# Nanobody recognition of a Brassica zinc-binding domain

The target is a reverse transcriptase zinc-binding domain-containing protein from Brassica.

Target sequence: MCLLCNSTSESRDHLYFDCPFSWGIWSVLASRCDLNPERDWSRVMNQLLGLNHGSPKGHLTILCWQACLYWVWSERNARLHRDVFRSSDALICRIDRQIRDKILSFRETNPTVSSVMMLQWLP

Starting nanobody, numbered sequentially: QVQLVESGGGLVQAGGSLRLSCAASGFTVSKYAMYWYRQAPGKEREWVAAIFKKEDRTEYADSVKGRFTISRDNAKNTVYLQMNSLKPEDTAVYYCYVWRPSSYWGQGTQVTVSA

This is the structural model for those sequences.
């Protein structure tokens, strides 16, 4: 049983994309990066492979993807092992903070990329 | 300031239809992905439908796919959720949502589907 939505067997595809909890999170983050997110693992991987990873927007999208994977897995494990629950909105908020911190970490080494990413991330 | 106001909820018999509206102010709905969520009693909010700014692509939770349609009217700055073939399990408070990079929720509108 998926610990995030409590409706279907847990699988990688379900945990991250078929599950309305997880996909709700990813869809919000991806839309900030101007990506219309797909609904399954193979299609999302194809979208990510199609990005221009040398561009600030492409790099930002990959950062959001990585953060989403980590925090969805973390929430699943928190529910399983510690009986601790966070809402999808709480996870989006945590990911937003992490993304902003990561963008700012580039400020000394690549200030132009950092600025472009932040403009894309903040309206 | 950003405000989302839902309306159109009510009591309906199973098999019936309702159309929810989300009137937005403080931003332009066409420039953001817009979402509907719902929360049944004793459950967490769950995502229902999304409409994305790029090409107005829509996506739906599996439980509502084929029965619900999200749309927007940019002239009225309003998002809609057309709900057809309603089932008792669709009973919930329905919320409009946008993330800019802060979460903004409407107050919600109650939908009750009787058997």
């Amino acid at each position: 049983m998926c610990l995030l939505c409590n409706s279907t067997s847990e699988s990688r595809d379900h945990l991250y994309f078929d599950c309305p909890f997880s996909w709700g999170i990813w869809s919000v983050l991806a839309s900030r990066c101007d990506l219309n997110p797909e609904r399954d693992w193979s299609r999302v991987m194809n979208q990510l492979l199609g990005l221009n990873h040398g561009s600030p927007k492409g790099h930002l999208t990959i950062l959001c993807w990585q953060a989403c994977l980590y925090w969805v897995w973390s929430e699943r494990n928190a529910r399983l092992h510690r009986d601790v629950f966070r809402s999808s909105d709480a996870l989006i908020c945590r990911i937003d903070r992490q993304i902003r911190d990561k963008i700012l970490s580039f400020r000394e080494t690549n200030p132009t990329v950092s600025s472009v990413m932040m403009l894309q991330w903040l309206p | 300031q950003v405000q989302l106001v839902e309306s159109g909820g009510g009591l309906v018999q199973a098999g019936g239809s309702l159309r929810l509206s989300c009137a937005a102010s403080g931003f332009t709905v066409s420039k953001y992905a817009m979402y509907w969520y719902r929360q049944a009693p004793g459950k967490e909010r769950e995502w229902v439908a999304a409409i994305f700014k790029k090409e107005d692509r829509t996506e739906y939770a599996d439980s509502v796919k084929g029965r619900f349609t999200i749309s927007r009217d940019n002239a009225k700055n309003t998002v809609y959720l057309q709900m057809n073939s309603l089932k008792p399990e669709d009973t919930a408070v329905y919320y409009c949502y946008v993330w800019r990079p802060s979460s903004y929720w409407g107050q919600g509108t109650q939908v009750t589907v009787s058997a």

All structures and outcomes here are a model's predictions, plausible but untested by experiment.

## Trial 1: F52V

The binder's F52, in CDR2, lies against target W23, S27, S31 and P37. With F52V, predicted binding worsens sharply. The model finds no reliable placement for the variant, probably because valine cannot cover the surface that the ring spans.

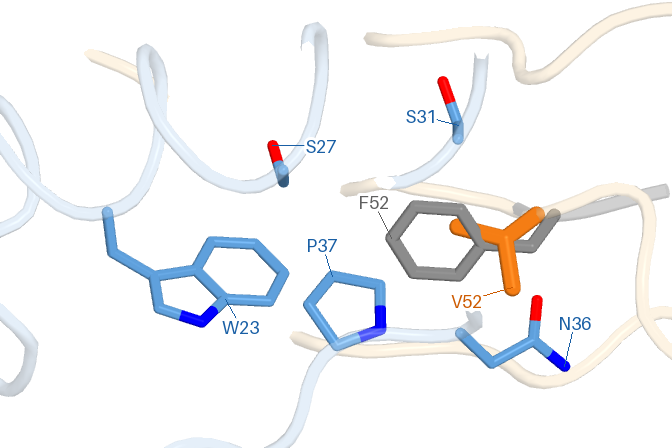
F52V overlaid on the incumbent's pose near target W23, S27, S31 and P37, with the old side chain gray, the new one orange and target residues blue. Dashes in these pictures mark polar contacts in a single prediction; a bond that most other predictions lack is treated as absent in the text.

## Trial 2: R57G+W99F

In CDR2, R57 hydrogen-bonds to the target backbone at N36 and P37 and pairs with E38. In CDR3, W99 contacts target V28, R32, I92, D96 and W121. Carrying R57G+W99F, the modelled complex appears far less stable than the incumbent. No dependable pose emerges, and either the lost polar contacts or the smaller ring could be responsible.

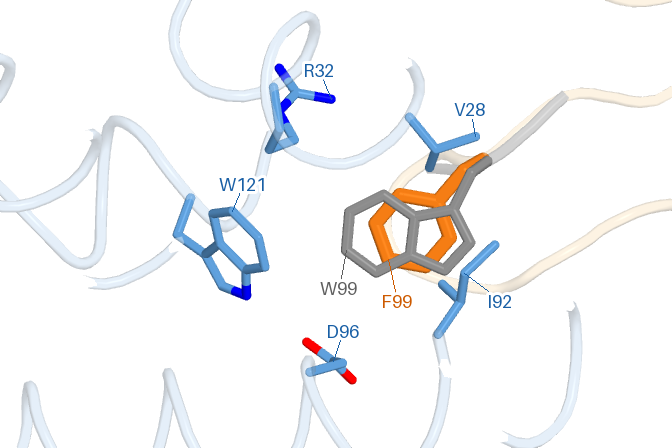
W99F overlaid on the incumbent's pose near target V28, R32, I92 and W121.

## Trial 3: R100L+P101F

The binder's R100 has no lasting contact, while P101 meets target L122 and P123 and bonds through its backbone to the target's own R100. Predicted binding of the R100L+P101F variant is judged equivalent. L100 grazes target R32 and P123, F101 rests against proline's three partners, and binder D62 pairs with target R39. Gains may offset the lost hydrogen bond, and the incumbent stays.

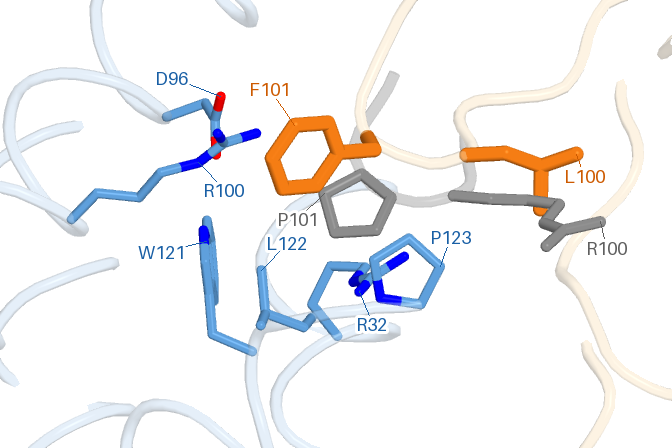
R100L+P101F near target R32, R100, L122 and P123.

## Trial 4: R100K

R100K swaps the same unengaged arginine for lysine. Predicted binding holds. Lysine only brushes target R32 and keeps the positive charge, so little seems to change. The incumbent stays.

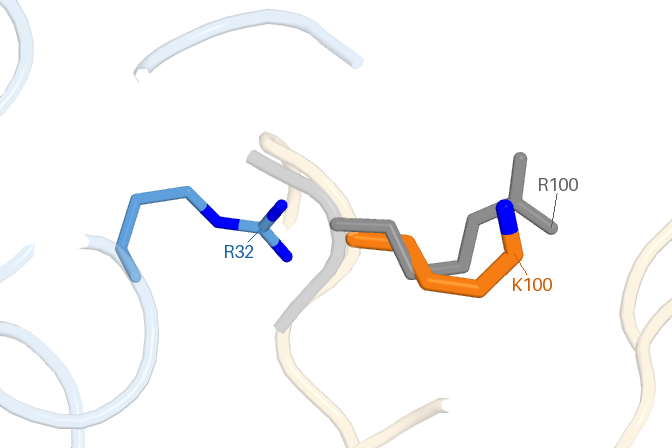
R100K beside target R32.

## Trial 5: A33R+F52L

A33, in CDR1, just reaches target S31, which F52 also covers. Carrying A33R+F52L, the modelled complex appears much less stable and has no settled pose. Arginine may crowd the site, or leucine may substitute poorly for the ring.

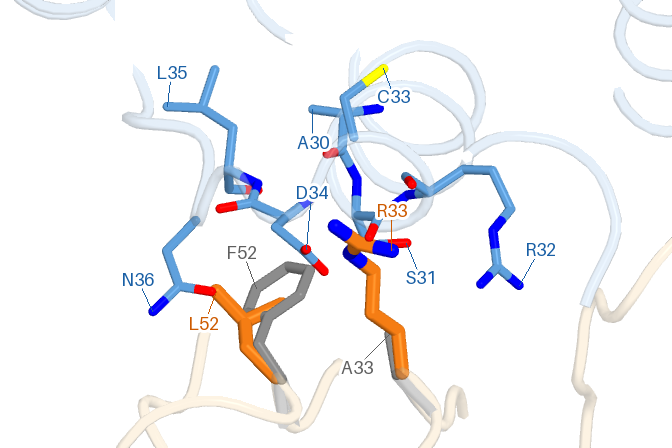
A33R+F52L overlaid on the incumbent's pose near target S31, R32 and N36.

## Trial 6: W99I

W99I replaces the indole that lies among target V28, R32, I92, D96 and W121. Predicted binding is judged far worse, and the placement becomes uncertain. Hydrophobicity alone seems insufficient: the site probably needs a flat aromatic face.

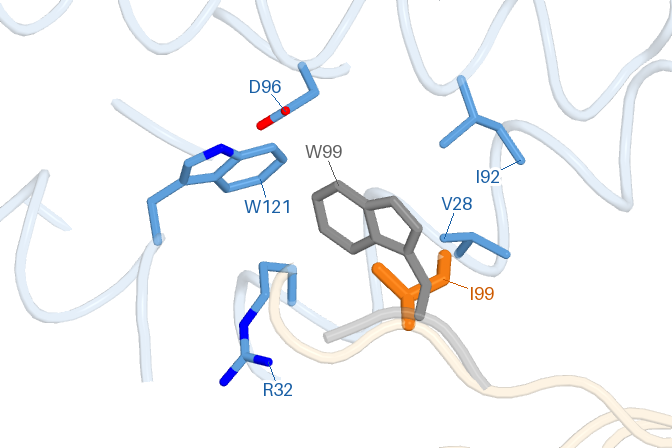
W99I overlaid on the incumbent's pose near target V28, R32, I92 and W121.

## Trial 7: W99F+P101M

These mutations replace the same indole and the proline beside target L122 and P123. With W99F+P101M, predicted binding improves greatly, and the variant becomes the incumbent.

F99 keeps target V28, R32, I92 and D96 and trades W121 for C93, while M101 contacts L122. The binder's R100 gains a backbone hydrogen bond to target R32, and Y97 reaches D89, although the salt bridge from K53 to D34 is lost. A smaller ring and a more flexible backbone may let CDR3 settle better, but neither mutation is isolated. That F99 is tolerated casts suspicion on R57G in trial 2.

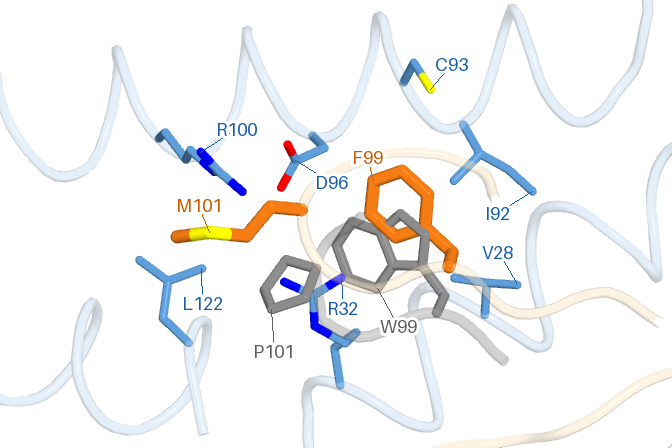
W99F+P101M near target V28, R32, I92, C93 and L122.

## Trial 8: M101V+S102R

The binder's M101 rests on target L122, and S102 skims C93. Carrying M101V+S102R, the modelled complex appears less stable than the incumbent. V101 only grazes target D96, R100 and L122, and R102 finds no lasting partner. Valine may be too short, or the added charge unwelcome.

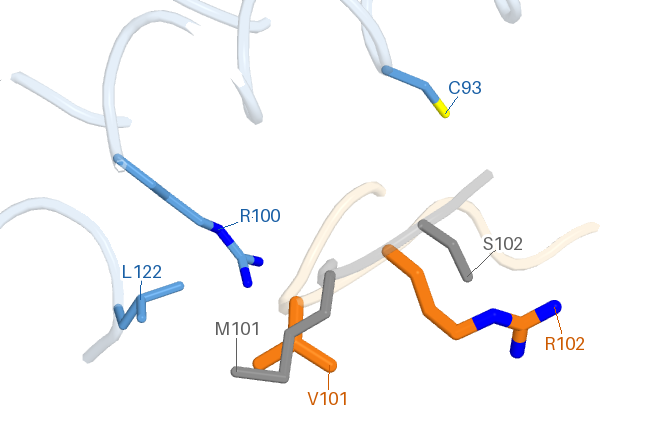
M101V+S102R near target C93, R100 and L122.

## Trial 9: R100L

The binder's R100 now bonds to target R32 through its backbone. Predicted binding of the R100L variant is judged better, making it the incumbent. Leucine keeps that bond, binder K53 and K54 engage target D34, and M101 reaches P123. Removing a positive charge near R32 plausibly helps. In trial 3, different neighbors may have masked the benefit.

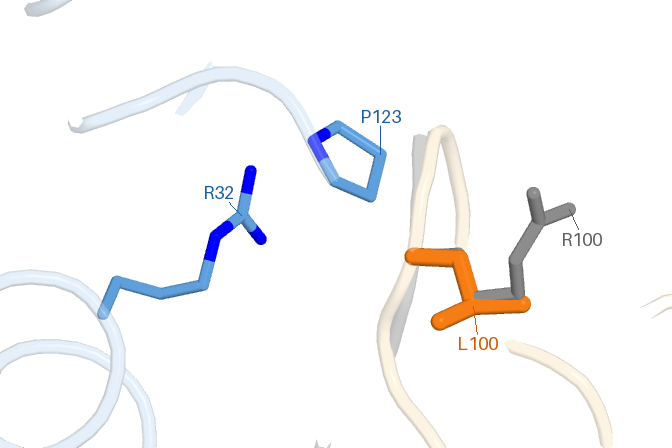
R100L near target R32 and P123.

## Trial 10: D56N+M101P

D56, in CDR2, has no persistent contact, while M101 lies against target R100 and P123. With D56N+M101P, predicted binding worsens. N56 remains unengaged, P101 contacts target W121, L122 and P123, and binder Y97 leaves D89. Proline may constrain the loop unfavorably, though D56N could contribute.

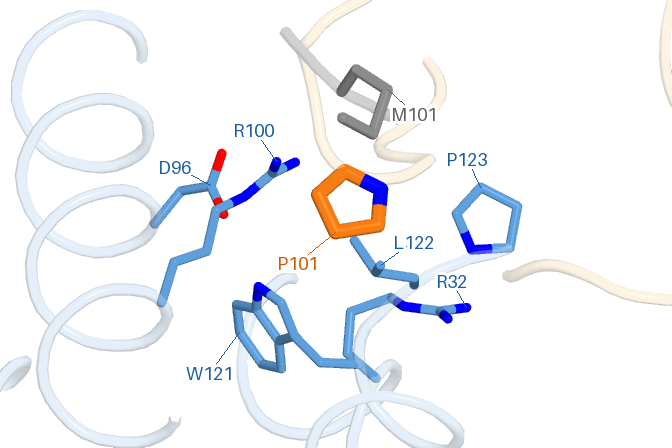
M101P near target R100, W121, L122 and P123.

## Trial 11: F52W+R57Y

The binder's F52 contacts target W23, S27 and P37, while R57 engages N36, P37 and E38. Carrying F52W+R57Y, the modelled complex appears far less stable, with no trustworthy pose. Tryptophan may overfill the site, and tyrosine cannot form arginine's salt bridge.

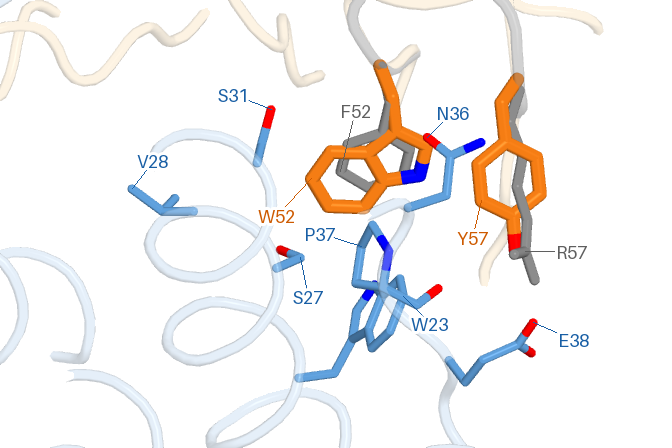
F52W+R57Y overlaid on the incumbent's pose near target W23, S27, P37 and E38.

## Trial 12: F52L+R57E

F52L+R57E changes the same pair, which spans target W23, S27 and the N36–E38 loop. Predicted binding is judged far worse, and the model cannot place the binder reliably. Glutamate would face the like charge of target E38, and leucine removes the ring. Either might suffice.

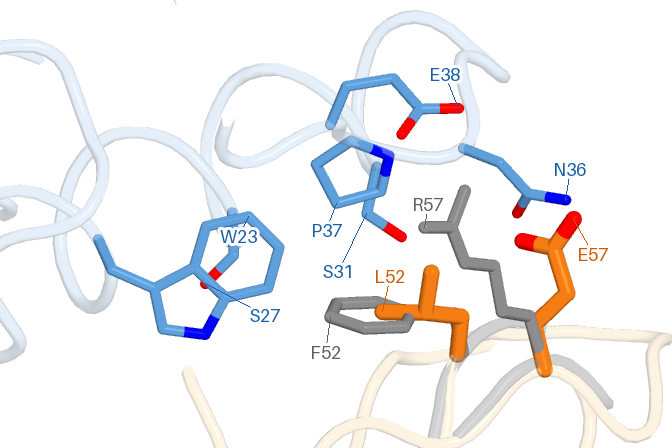
F52L+R57E overlaid on the incumbent's pose near target W23, P37 and E38.

## Trial 13: L100F

The binder's L100 holds target R32 by a backbone hydrogen bond. With L100F, predicted binding worsens. F100 keeps the bond and reaches target P123, but binder M101 loses target R100, and K53 loses D34. The bulkier side chain may displace other contacts.

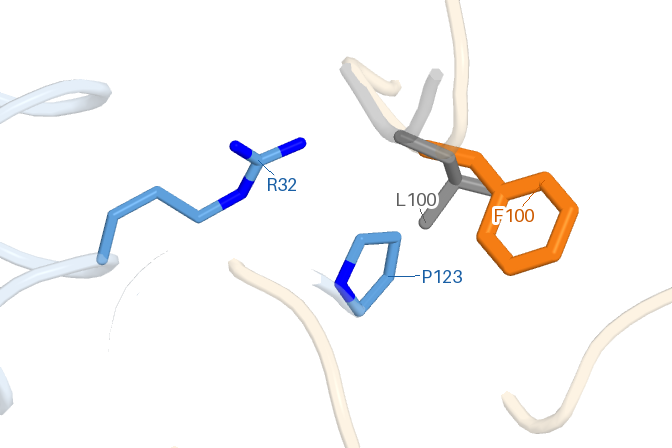
L100F near target R32 and P123.

## Trial 14: V29F+L100R

V29, in CDR1, makes no regular target contact, while L100 bonds to target R32. Carrying V29F+L100R, the modelled complex appears much less stable and lacks a defined pose. The variant differs from the well-placed trial 7 design only by V29F, which implicates that mutation. Contacts do not explain this, but the ring may distort CDR1.

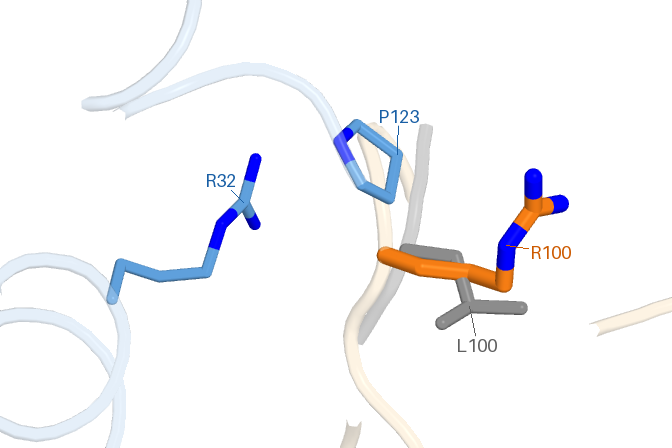
L100R overlaid on the incumbent's pose near target R32 and P123.

## Trial 15: K54Q+E59Y

In CDR2, K54 hydrogen-bonds with target D34 and N36, and E59 touches W23. Predicted binding of the K54Q+E59Y variant is judged better, and it becomes the incumbent.

Q54 rests against target D34, while Y59 contacts W23 and P37 and bonds to the P37 backbone. Binder F52 shifts from W23 toward S31 and N36, and R57 loses its bonds to P37 and E38. Tyrosine plausibly suits the tryptophan and proline rings better than glutamate does, although K54Q may share the credit.

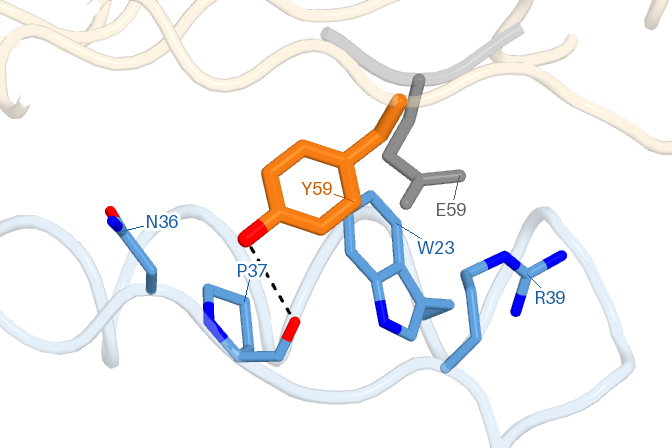
E59Y near target W23, N36, P37 and R39.

## Trial 16: A33Q+S103W

The binder's A33 lightly touches target S31, and S103, in CDR3, skims D89 and C93. With A33Q+S103W, predicted binding worsens severely. The binder adopts a different pose, with Q33 grazing target Q66 and W103 against H53. The original interface may lack room for one or both larger residues.

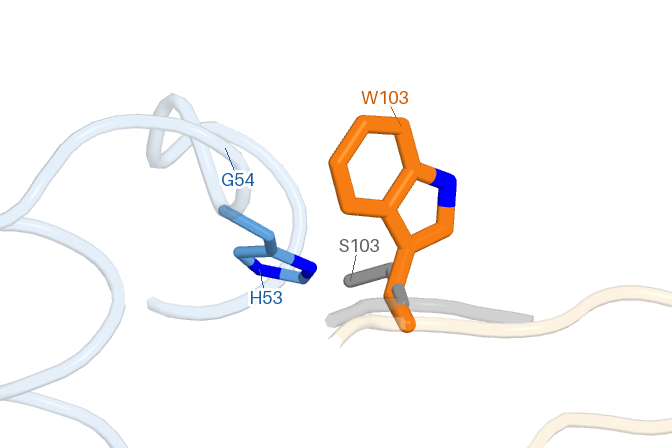
S103W near target H53 and G54, with the old binder overlaid on the new pose.

## Trial 17: F52G+L100I

The binder's F52 covers target S27, S31, N36 and P37, while L100 engages R32 and P123. Carrying F52G+L100I, the modelled complex appears far less stable, with no reliable pose. Losing the ring is the likelier cause, given trial 1, but isoleucine is not tested alone.

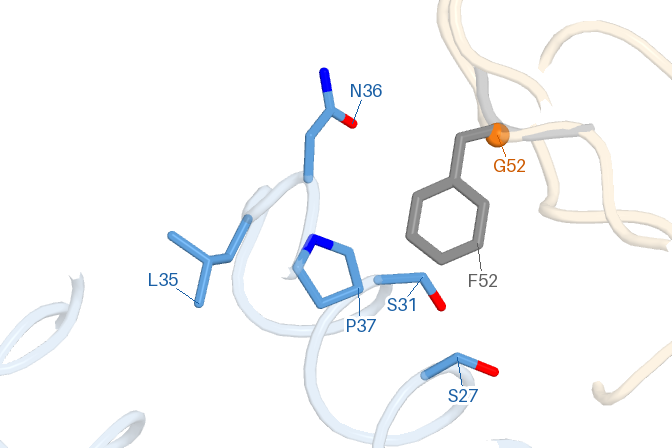
F52G overlaid on the incumbent's pose near target S27, S31, N36 and P37.

## What the target wants from a binder

The best design carries K54Q+E59Y+W99F+R100L+P101M. Its interface is modelled with confidence, and it is predicted to bind far better than the start.

Final sequence: QVQLVESGGGLVQAGGSLRLSCAASGFTVSKYAMYWYRQAPGKEREWVAAIFKQEDRTYYADSVKGRFTISRDNAKNTVYLQMNSLKPEDTAVYYCYVFLMSSYWGQGTQVTVSA

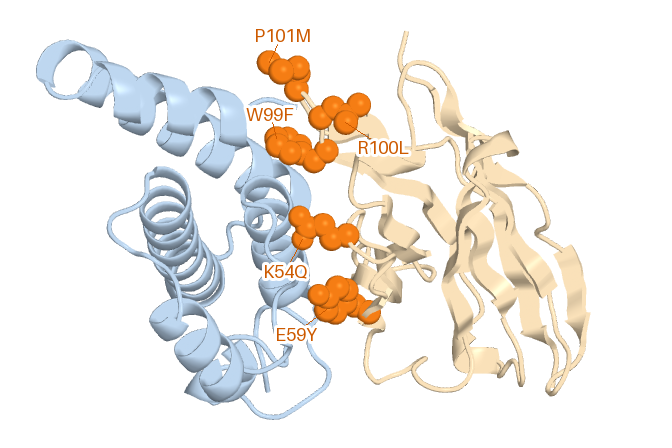
The final complex, with the target pale blue, the binder pale orange and side chains that differ from the start as orange spheres.

The predictions favor two aromatic anchors on the binder. One is F52, against target S27, S31, N36 and P37. Every variant replacing it loses its pose, though only valine is tested alone. The other is a ring at 99, against target V28, R32, I92 and D96, with phenylalanine in the best design.

In CDR3, they favor a medium-sized, uncharged leucine at 100 and, less certainly, methionine at 101, beside target L122 and P123. In CDR2, they favor Q54 together with Y59, whose ring meets target W23 and P37.

Several unmutated binder residues complete the modelled interface. Y35 hydrogen-bonds to target S27 and V28, W47 covers P20 and W23, and Y97 and W105 meet D89. E44 and K53 form salt bridges with target R79 and D34, respectively.

The predictions disfavor isoleucine at 99, a ring at 29, and arginine or phenylalanine in place of L100. They also caution against replacing R57 or enlarging positions 33, 102 and 103, although that evidence comes only from paired mutations.